Minibinder design against a DUF4105 domain-containing protein

A proline set within a hydrophobic helix marked the site on this target, a DUF4105 domain-containing protein from Bacillota.

Target sequence, possibly one domain of the full protein: MAHIYIALVDTPGFFAALIRRFLKQRYIHVVLGFDAKLQEAYSVGRRNPAVPIFAGFEREDKDKILHTFPTAYYRIYELDCTDAQKRALQQRMQEDYKKRFHIHYAVIGLPFILINSPFYMYNQYTCSSYLARVLQENGIFIARKHFSLVTPKDFYAYQNMRVVFEGELSEIVSEISYKFPENVSGGSMCV

Starting minibinder, 88 residues: MHEVEKFREDLLNSGKSPKEKLKELRQYVKKLIEEYKNNPNENFRERLQAIYRALTKMIKKADSLSDESIMMSIILILIELIEVFAQQ

Co-folded model of the target and the binder:
């Protein structure tokens, strides 16, 4: 009856490259959205590859991402759920957004994925472990393992979803910003 | 923050094996926990403890890991440590 959206993201940059090498996976970031164009979407993640900067729980800002990572590549899935599940997830993420400075992206969780050992710290997540946990609390199980061991590859392998978009972020933004086709979106950021 | 970044440079540039670097990193974090035990920021202290626990688990499993995997883990843990200090 309702739909939620999972986006797998591949970005350029040093930190992204480090994570891709460490996990040996193409997609290194995962986002939960409440519409196909990701107008309301949330993640736990990091935007700047080289420097400790603003990282943690955020609402996705496609214009900011496009400015920072103009070649960011998205694979967006549609997942069926109940209206109650969608409302509960949406409410949880809106509540977490209000306290976002207390929710941290913890890169330290990544080595524990390597050694297949669950890692538990209060309000410390990878992008995948946060989403896996909140989805599990609402009856949606991406993989049969502890939420702290979930990676973007587990989302990629999850069969109960359908691809609704695949391409560069500029294509999503261009559809939203159609009346301004030569603005700062994507590969046409000019000049 | 400067002291942690200096330690990172010294550790990564040492000629020590990856396993020795991992143990040295844990010993350094132990010193930081003691140094900051009275710091009023509970989240800061908890994150240092979490890093120490993570390093302890990693050291126990180090014999089953390649040198590359250990070094990648050290780099990630150093990033976490630097961010803990930047965010206090």
């Amino acid at each position: 009856m309702a739909h939620i959206y999972i986006a797998l993201v591949d970005t350029p940059g040093f930190f992204a490259a480090l994570i891709r090498r460490f996990l040996k996976q193409r997609y290194i970031h995962v986002v939960l959205g409440f519409d196909a164009k990701l107008q309301e979407a949330y993640s736990v993640g990091r935007r700047n590859p080289a420097v400790p900067i603003f990282a943690g729980f955020e609402r996705e800002d496609k214009d900011k991402i496009l400015h920072t990572f103009p070649t960011a590549y998205y694979r967006i899935y549609e997942l069926d759920c109940t209206d109650a599940q969608k409302r509960a997830l949406q409410q949880r993420m809106q509540e977490d957004y209000k306290k976002r400075f207390h929710i941290h992206y913890a890169v330290i969780g990544l080595p524990f994925i390597l050694i297949n050992s669950p890692f538990y710290m209060y309000n410390q997540y990878t992008c995948s472990s946060y989403l896996a946990r909140v989805l599990q609390e609402n009856g949606i199980f991406i993989a049969r393992k502890h939420f702290s061991l979930v990676t973007p590859k587990d989302f990629y392998a999850y069969q109960n979803m359908r691809v609704v978009f695949e391409g560069e972020l500029s294509e999503i933004v261009s559809e939203i910003s159609y009346k301004f086709p030569e603005n700062v979106s994507g590969g046409s950021m000019c000049v | 923050m400067h002291e942690v970044e200096k330690f990172r440079e010294d550790l990564l540039n040492s000629g020590k094996s990856p396993k020795e670097k991992l143990k040295e990193l844990r010993q350094y974090v132990k010193k930081l926990i003691e140094e900051y035990k009275n710091n009023p920021n509970e989240n800061f202290r908890e994150r240092l403890q979490a890093i120490y626990r993570a390093l302890t688990k990693m050291i126990k499993k180090a014999d089953s890991l390649s040198d590359e995997s250990i070094m990648m883990s050290i780099i990630l843990i150093l990033i976490e440590l630097i961010e803990v200090f930047a965010q206090q």

That proline, target P111, shared its helix with V107, I108, L110, F112, L114 and I115. Another helical stretch of the target supplied F15, L18, I19, R21 and F22, and the binder faced the site with its helices 3 and 4. All structures and outcomes here were computed rather than measured. Each mutant was made from, and compared with, the best design so far, called the baseline. Swap positions always refer to the binder.

1. S to K at position 69 replaced a helix 4 serine that only grazed target F22 and L114. Predicted affinity was about level with the baseline, and the swap was not kept. The lysine lay against target L114, while binder M72 lost touch with target L18, so the gain and loss may have offset each other.

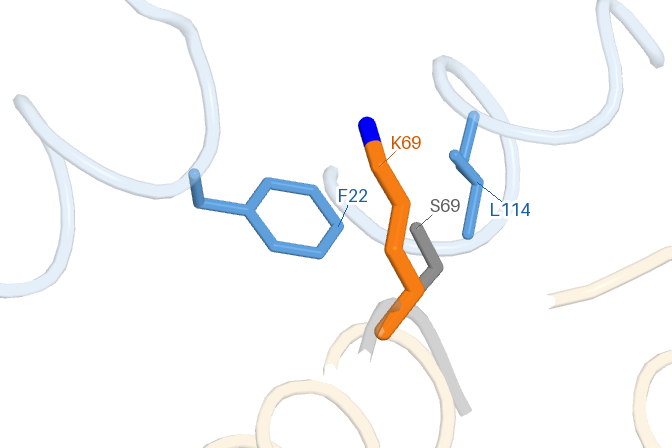
S to K at position 69, with the old side chain in gray, the new one in orange and target F22 and L114 in blue. These views use one predicted model apiece and draw its polar contacts as dashes; the text counts only contacts that most of the models share.

2. S to A at position 73 removed the hydroxyl from a helix 4 residue resting on target P111. The mutant looked like an improvement in the predictions and became the baseline. Alanine rested on the same proline. It probably suited these nonpolar surroundings better, since burying a hydroxyl without a hydrogen-bond partner is costly.

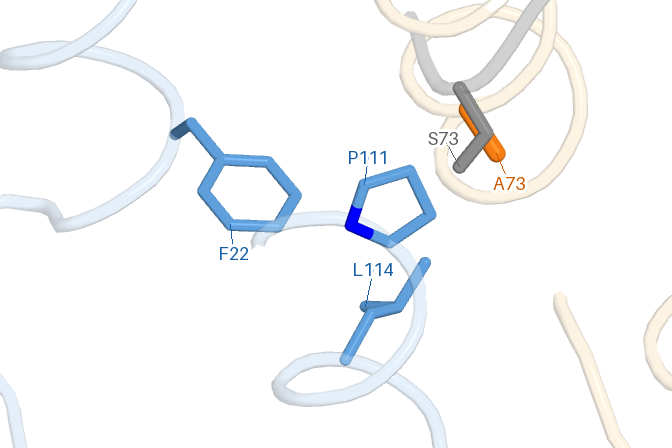
S to A at position 73, with target F22, P111 and L114.

3. R to F at position 47 came with R to L at position 53, both in helix 3. Binder R47 had brushed target Y105 and Q124, and R53 had brushed target M121. Modelled recognition of the target was far poorer, and the baseline stood. No reliable pose emerged, so contacts could not explain the loss, and neither swap could be blamed alone.

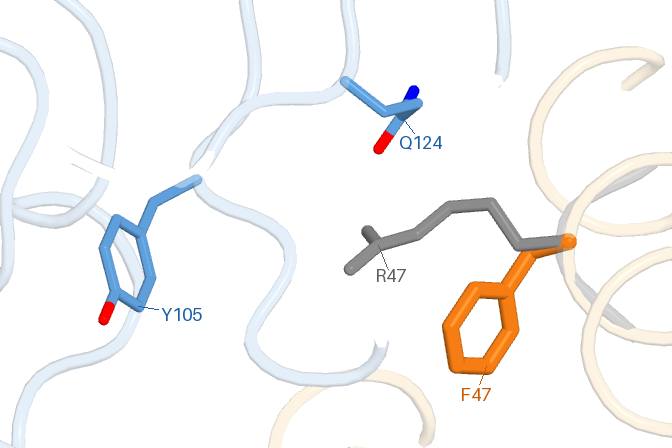
R to F at position 47, laid onto the earlier design's pose, with target Y105 and Q124.

4. A to V at position 54 enlarged a helix 3 residue that sat against target I108 and F112. The computed consequence for complex formation was a large gain, and the swap was carried forward. Valine kept both neighbors and reached target P111, probably filling space that alanine had left empty. The gain came even though binder A50 lost target M121 and binder E80 lost its hydrogen bond to the backbone of target V107.

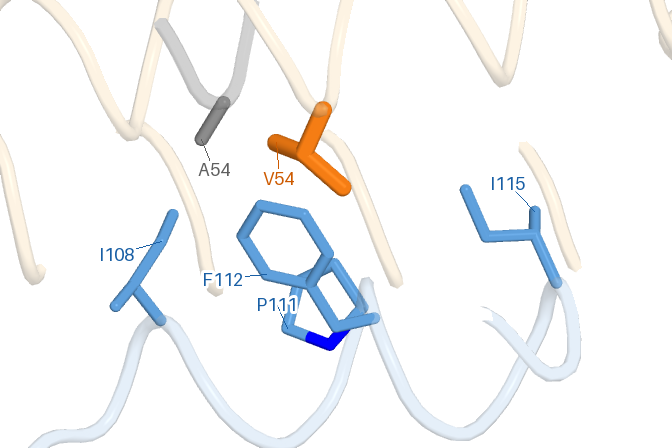
A to V at position 54, with target I108, P111, F112 and I115.

5. I to D at position 79 was paired with E to L at position 80, in helix 4. The isoleucine had touched target F15 and the glutamate target I108. Predicted affinity fell far below the baseline, and both swaps were dropped. The binder could not be placed with confidence. A charge beside a phenyl ring and the loss of the glutamate's carboxylate were both plausible causes, which this mutant could not separate.

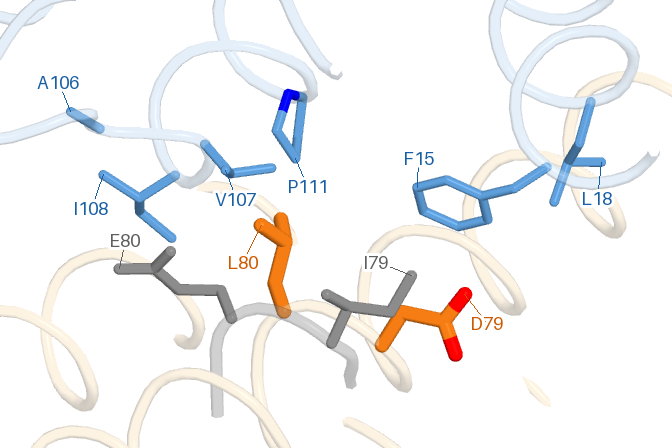
I to D at position 79 and E to L at position 80, with target F15, L18, A106, V107, I108 and P111.

6. L to F at position 76 altered a helix 4 residue nestled among target L18, F22, V107, L110 and P111. In the predictions this mutant looked like a wash, so leucine stayed. The ring kept those partners and extended to target F15 and I19. The contacts did not explain why that wider reach brought no benefit.

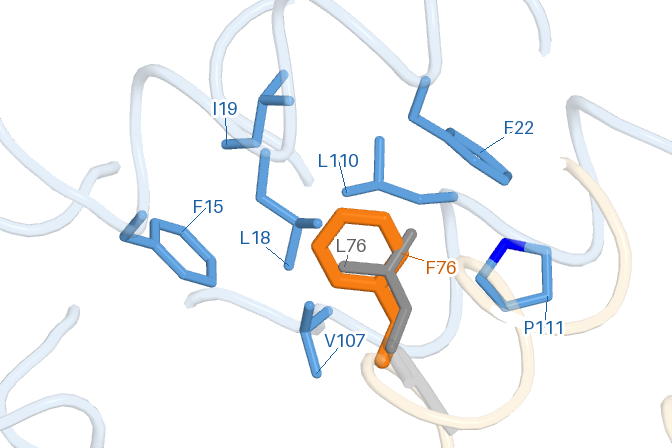
L to F at position 76, with target F15, L18, I19, F22, V107, L110 and P111.

7. E to D at position 68 shortened the helix 4 side chain that formed a salt bridge with target R21. Predicted recognition of the target was essentially unchanged, and the baseline kept its glutamate. Aspartate made the same bridge, suggesting that the flexible arginine could meet an acid of either length.

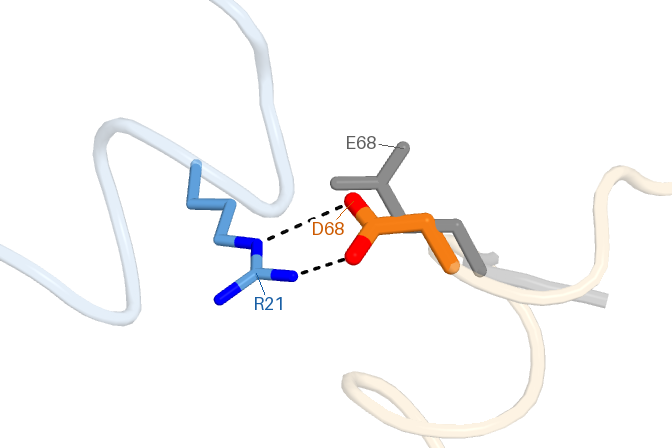
E to D at position 68, with target R21.

8. I to L at position 51 moved the branch point of a helix 3 side chain lying against target I108. The result for modelled complex formation was a loss, and the swap was discarded. Leucine still touched I108, and binder E80 regained its hydrogen bond to the backbone of target V107, so the contacts offered no clear cause. Isoleucine's shape may simply have fitted better.

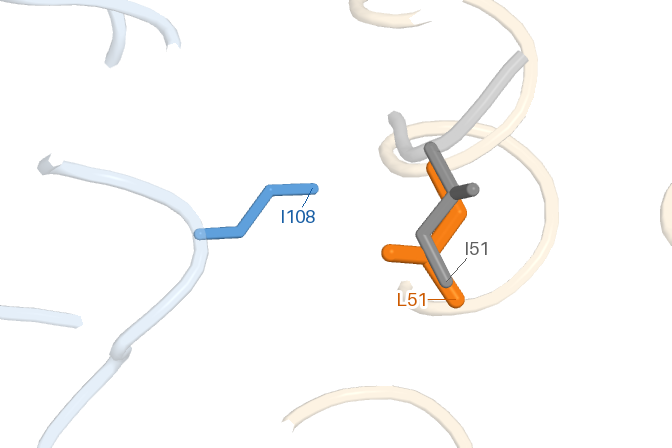
I to L at position 51, with target I108.

9. Y to F at position 28 took the hydroxyl off a helix 2 residue that had no consistent contact with the target. Computed affinity stayed close to that of the baseline, which was retained. Phenylalanine made no lasting contact either, as seemed reasonable for a conservative swap away from the interface.

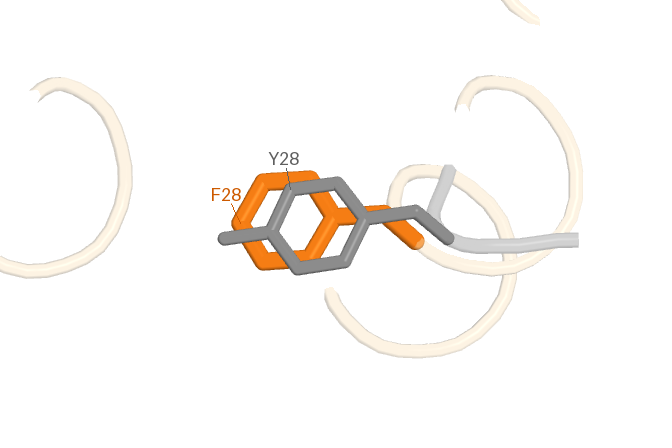
Y to F at position 28, with no target residue near enough to be drawn.

10. E to R at position 80 reversed the charge of a helix 4 residue leaning on target I108. The mutant looked like a long step backward in predicted binding and was set aside. Arginine still leaned on I108 and added a hydrogen bond to target Q124. A likely difficulty was that target V107 and I108 lay at the start of a helix, where free backbone NH groups generally favor a negative charge.

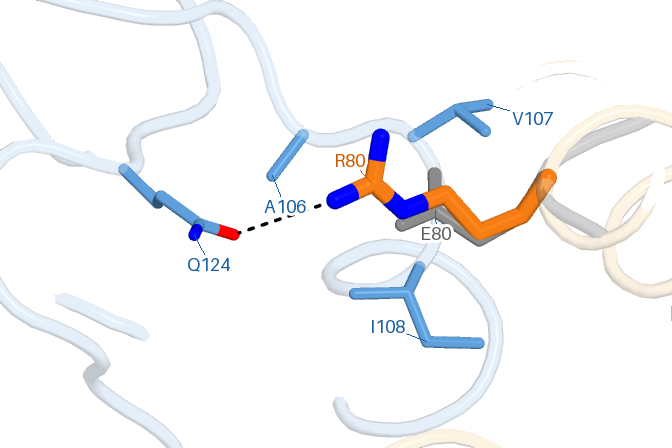
E to R at position 80, with target A106, V107, I108 and Q124.

11. A to Y at position 73 put a large ring in place of a methyl group that, in this baseline, only skimmed target F22, P111 and L114. Modelled recognition was much poorer, and alanine stayed. Tyrosine pressed against those same residues, but binder L65 and S69 lost target L114, and binder I77 lost target P111. The ring probably acted as a wedge where the helices needed to lie close.

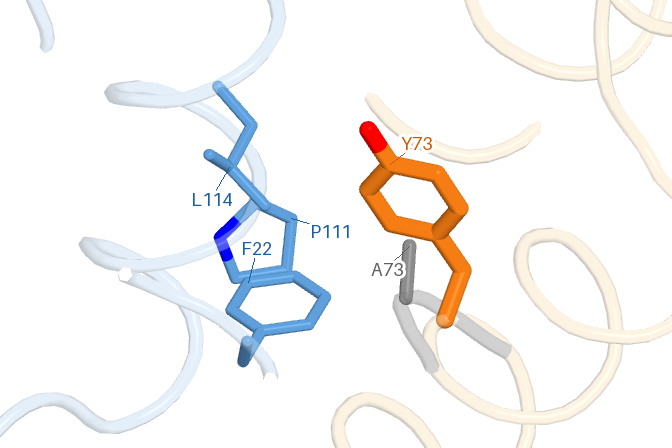
A to Y at position 73, with target F22, P111 and L114.

12. M to I at position 72 was combined with L to F at position 76, one turn along helix 4. The methionine had touched target L18, R21 and F22, and the leucine target L18, F22, V107, L110 and P111. The pair brought a gain in predicted complex formation and became the baseline. Binder I72 kept target L18 and F22, while F76 again added target F15 and I19. Elsewhere, binder E80 gained a hydrogen bond to the backbone of target I108, binder Q87 reached target F54, and binder I75 lost target L18. Because phenylalanine alone had been neutral, the isoleucine seemed necessary, whether it acted by itself or helped the ring settle.

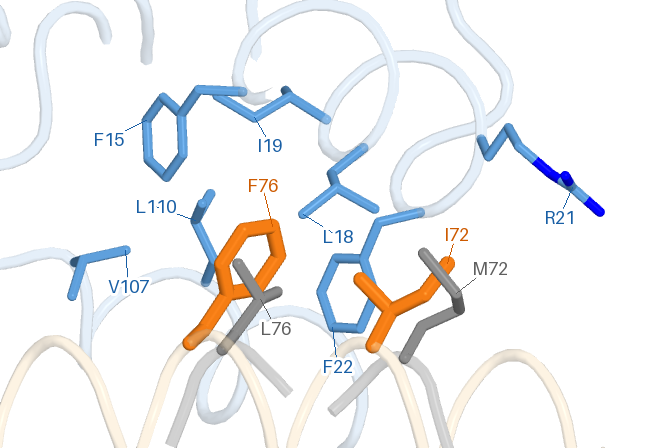
M to I at position 72 and L to F at position 76, with target F15, L18, I19, R21, F22, V107 and L110.

13. R to V at position 53 came with F to Y at position 76. The arginine had lightly touched target F112 and F119, and the phenylalanine had filled the hydrophobic patch spanning the target's two helical stretches. Predicted affinity diminished, and neither swap was kept. Valine settled on target F112. Tyrosine hydrogen-bonded to the backbone of target I19 but gave up F15 and F22, and binder K57, A73 and E80 also lost interactions. The hydroxyl may have displaced the ring, though the valine's share was unknown.

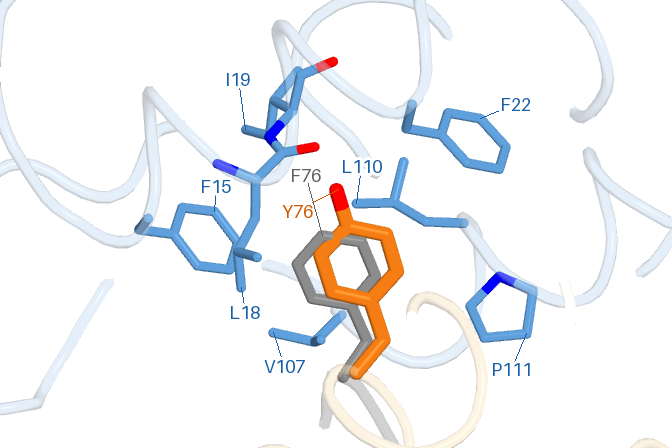
F to Y at position 76, with target F15, L18, I19, F22, V107, L110 and P111.

14. E to I at position 80 replaced a glutamate that now lay against target I108 and hydrogen-bonded to the backbone of both V107 and I108. In the predictions this looked like a major setback, and the baseline stood. Isoleucine touched both residues, but its side chain could bond to neither. Binder V54, K57 and A73 also lost target I108, S117 and F22, respectively. Hydrophobic contact apparently could not stand in for the carboxylate.

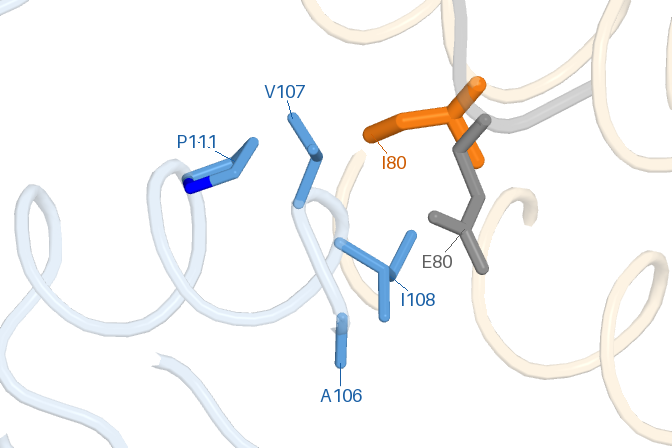
E to I at position 80, with target A106, V107, I108 and P111.

15. F to R at position 76 exchanged the ring lying among target F15, L18, I19, F22, V107, L110 and P111 for a charged side chain. Computed recognition of the target was far poorer, so phenylalanine remained. There was no trustworthy pose to inspect, but the cost of burying a charge among nonpolar residues was the likely reason.

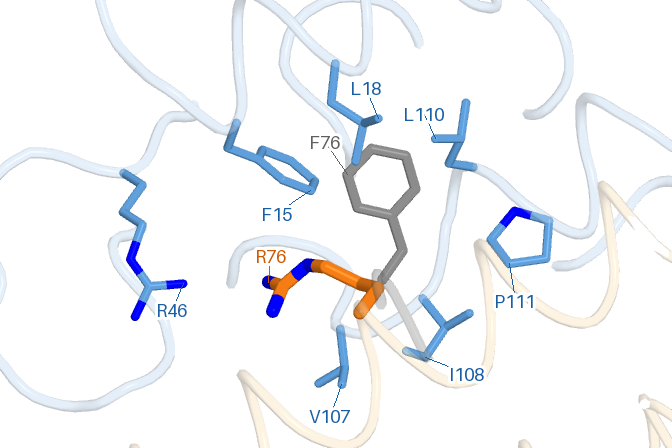
F to R at position 76, with target F15, L18, R46, V107, I108, L110 and P111.

16. E to D at position 68 was tried again on the newer baseline, where the glutamate still paired with target R21. It made no real difference to predicted complex formation and was not adopted. Aspartate held the salt bridge and also lay against R21, while binder Q87 lost target F54. Once more, the length of the acid seemed unimportant.

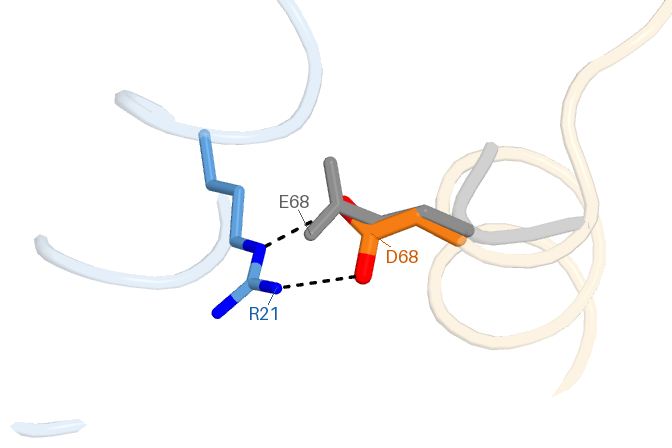
E to D at position 68, shown beside target R21.

17. S to Y at position 69 enlarged a helix 4 residue that by now rested on target L114. Predicted affinity dropped relative to the baseline, and serine stayed. Tyrosine touched target F22, K24 and L114 and hydrogen-bonded to K24. Binder E68 gained packing against target R21, while binder Q87 lost target F54. The added contacts did not explain the drop, though a rigid ring may have shifted the helix where the flexible lysine of mutant 1 could bend away.

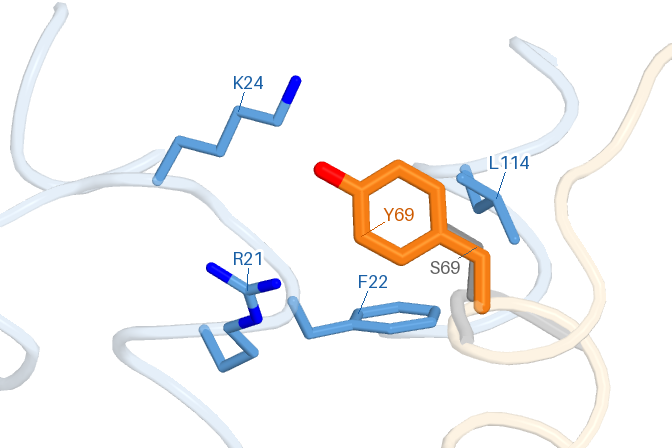
S to Y at position 69, with target R21, F22, K24 and L114.

The best design overall was mutant 12, which carried A to V at position 54, M to I at position 72, S to A at position 73 and L to F at position 76. Its predicted binding was far better than that of the start, and its interface was modelled with confidence.

Final sequence: MHEVEKFREDLLNSGKSPKEKLKELRQYVKKLIEEYKNNPNENFRERLQAIYRVLTKMIKKADSLSDESIMIAIIFILIELIEVFAQQ

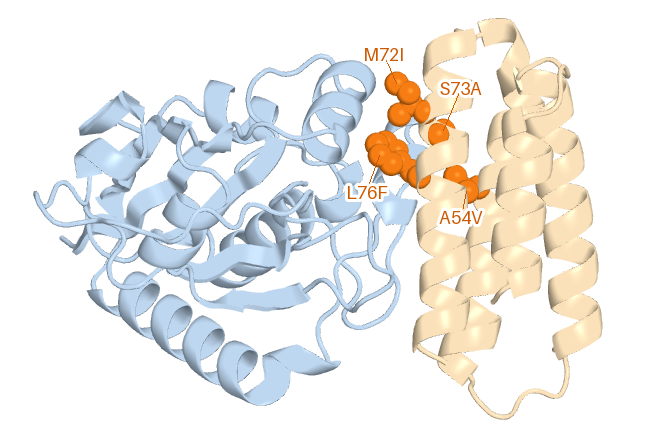
The whole final complex, with the target in pale blue, the binder in pale orange and the side chains that differ from the start as orange spheres.

The predictions favored a closely fitted hydrophobic face around target P111. That meant valine at binder position 54, a small alanine at 73, and isoleucine over leucine at 51, against target I108. The patch around target L18 and F22 suited a large nonpolar residue at binder position 76, with phenylalanine coming out ahead only alongside isoleucine at 72.

Among polar residues, the predictions favored glutamate at binder position 80, within reach of the backbone of target V107 and I108, and accepted either acid at 68, opposite target R21. The final model also paired binder E83 with target R46 and placed binder K57 and K61 on target I115, although no mutant tested those positions.

The swaps to avoid, by the same predictions, were tyrosine at 69 or 73, arginine at 76, and a positive or hydrophobic residue at 80. Hydrophobic replacements for the arginines at 47 and 53, aspartate at 79 and tyrosine at 76 were suspect too, but appeared only in double mutants. Overall, modelled binding to this target depended more on matching size and polarity at each position than on adding contacts.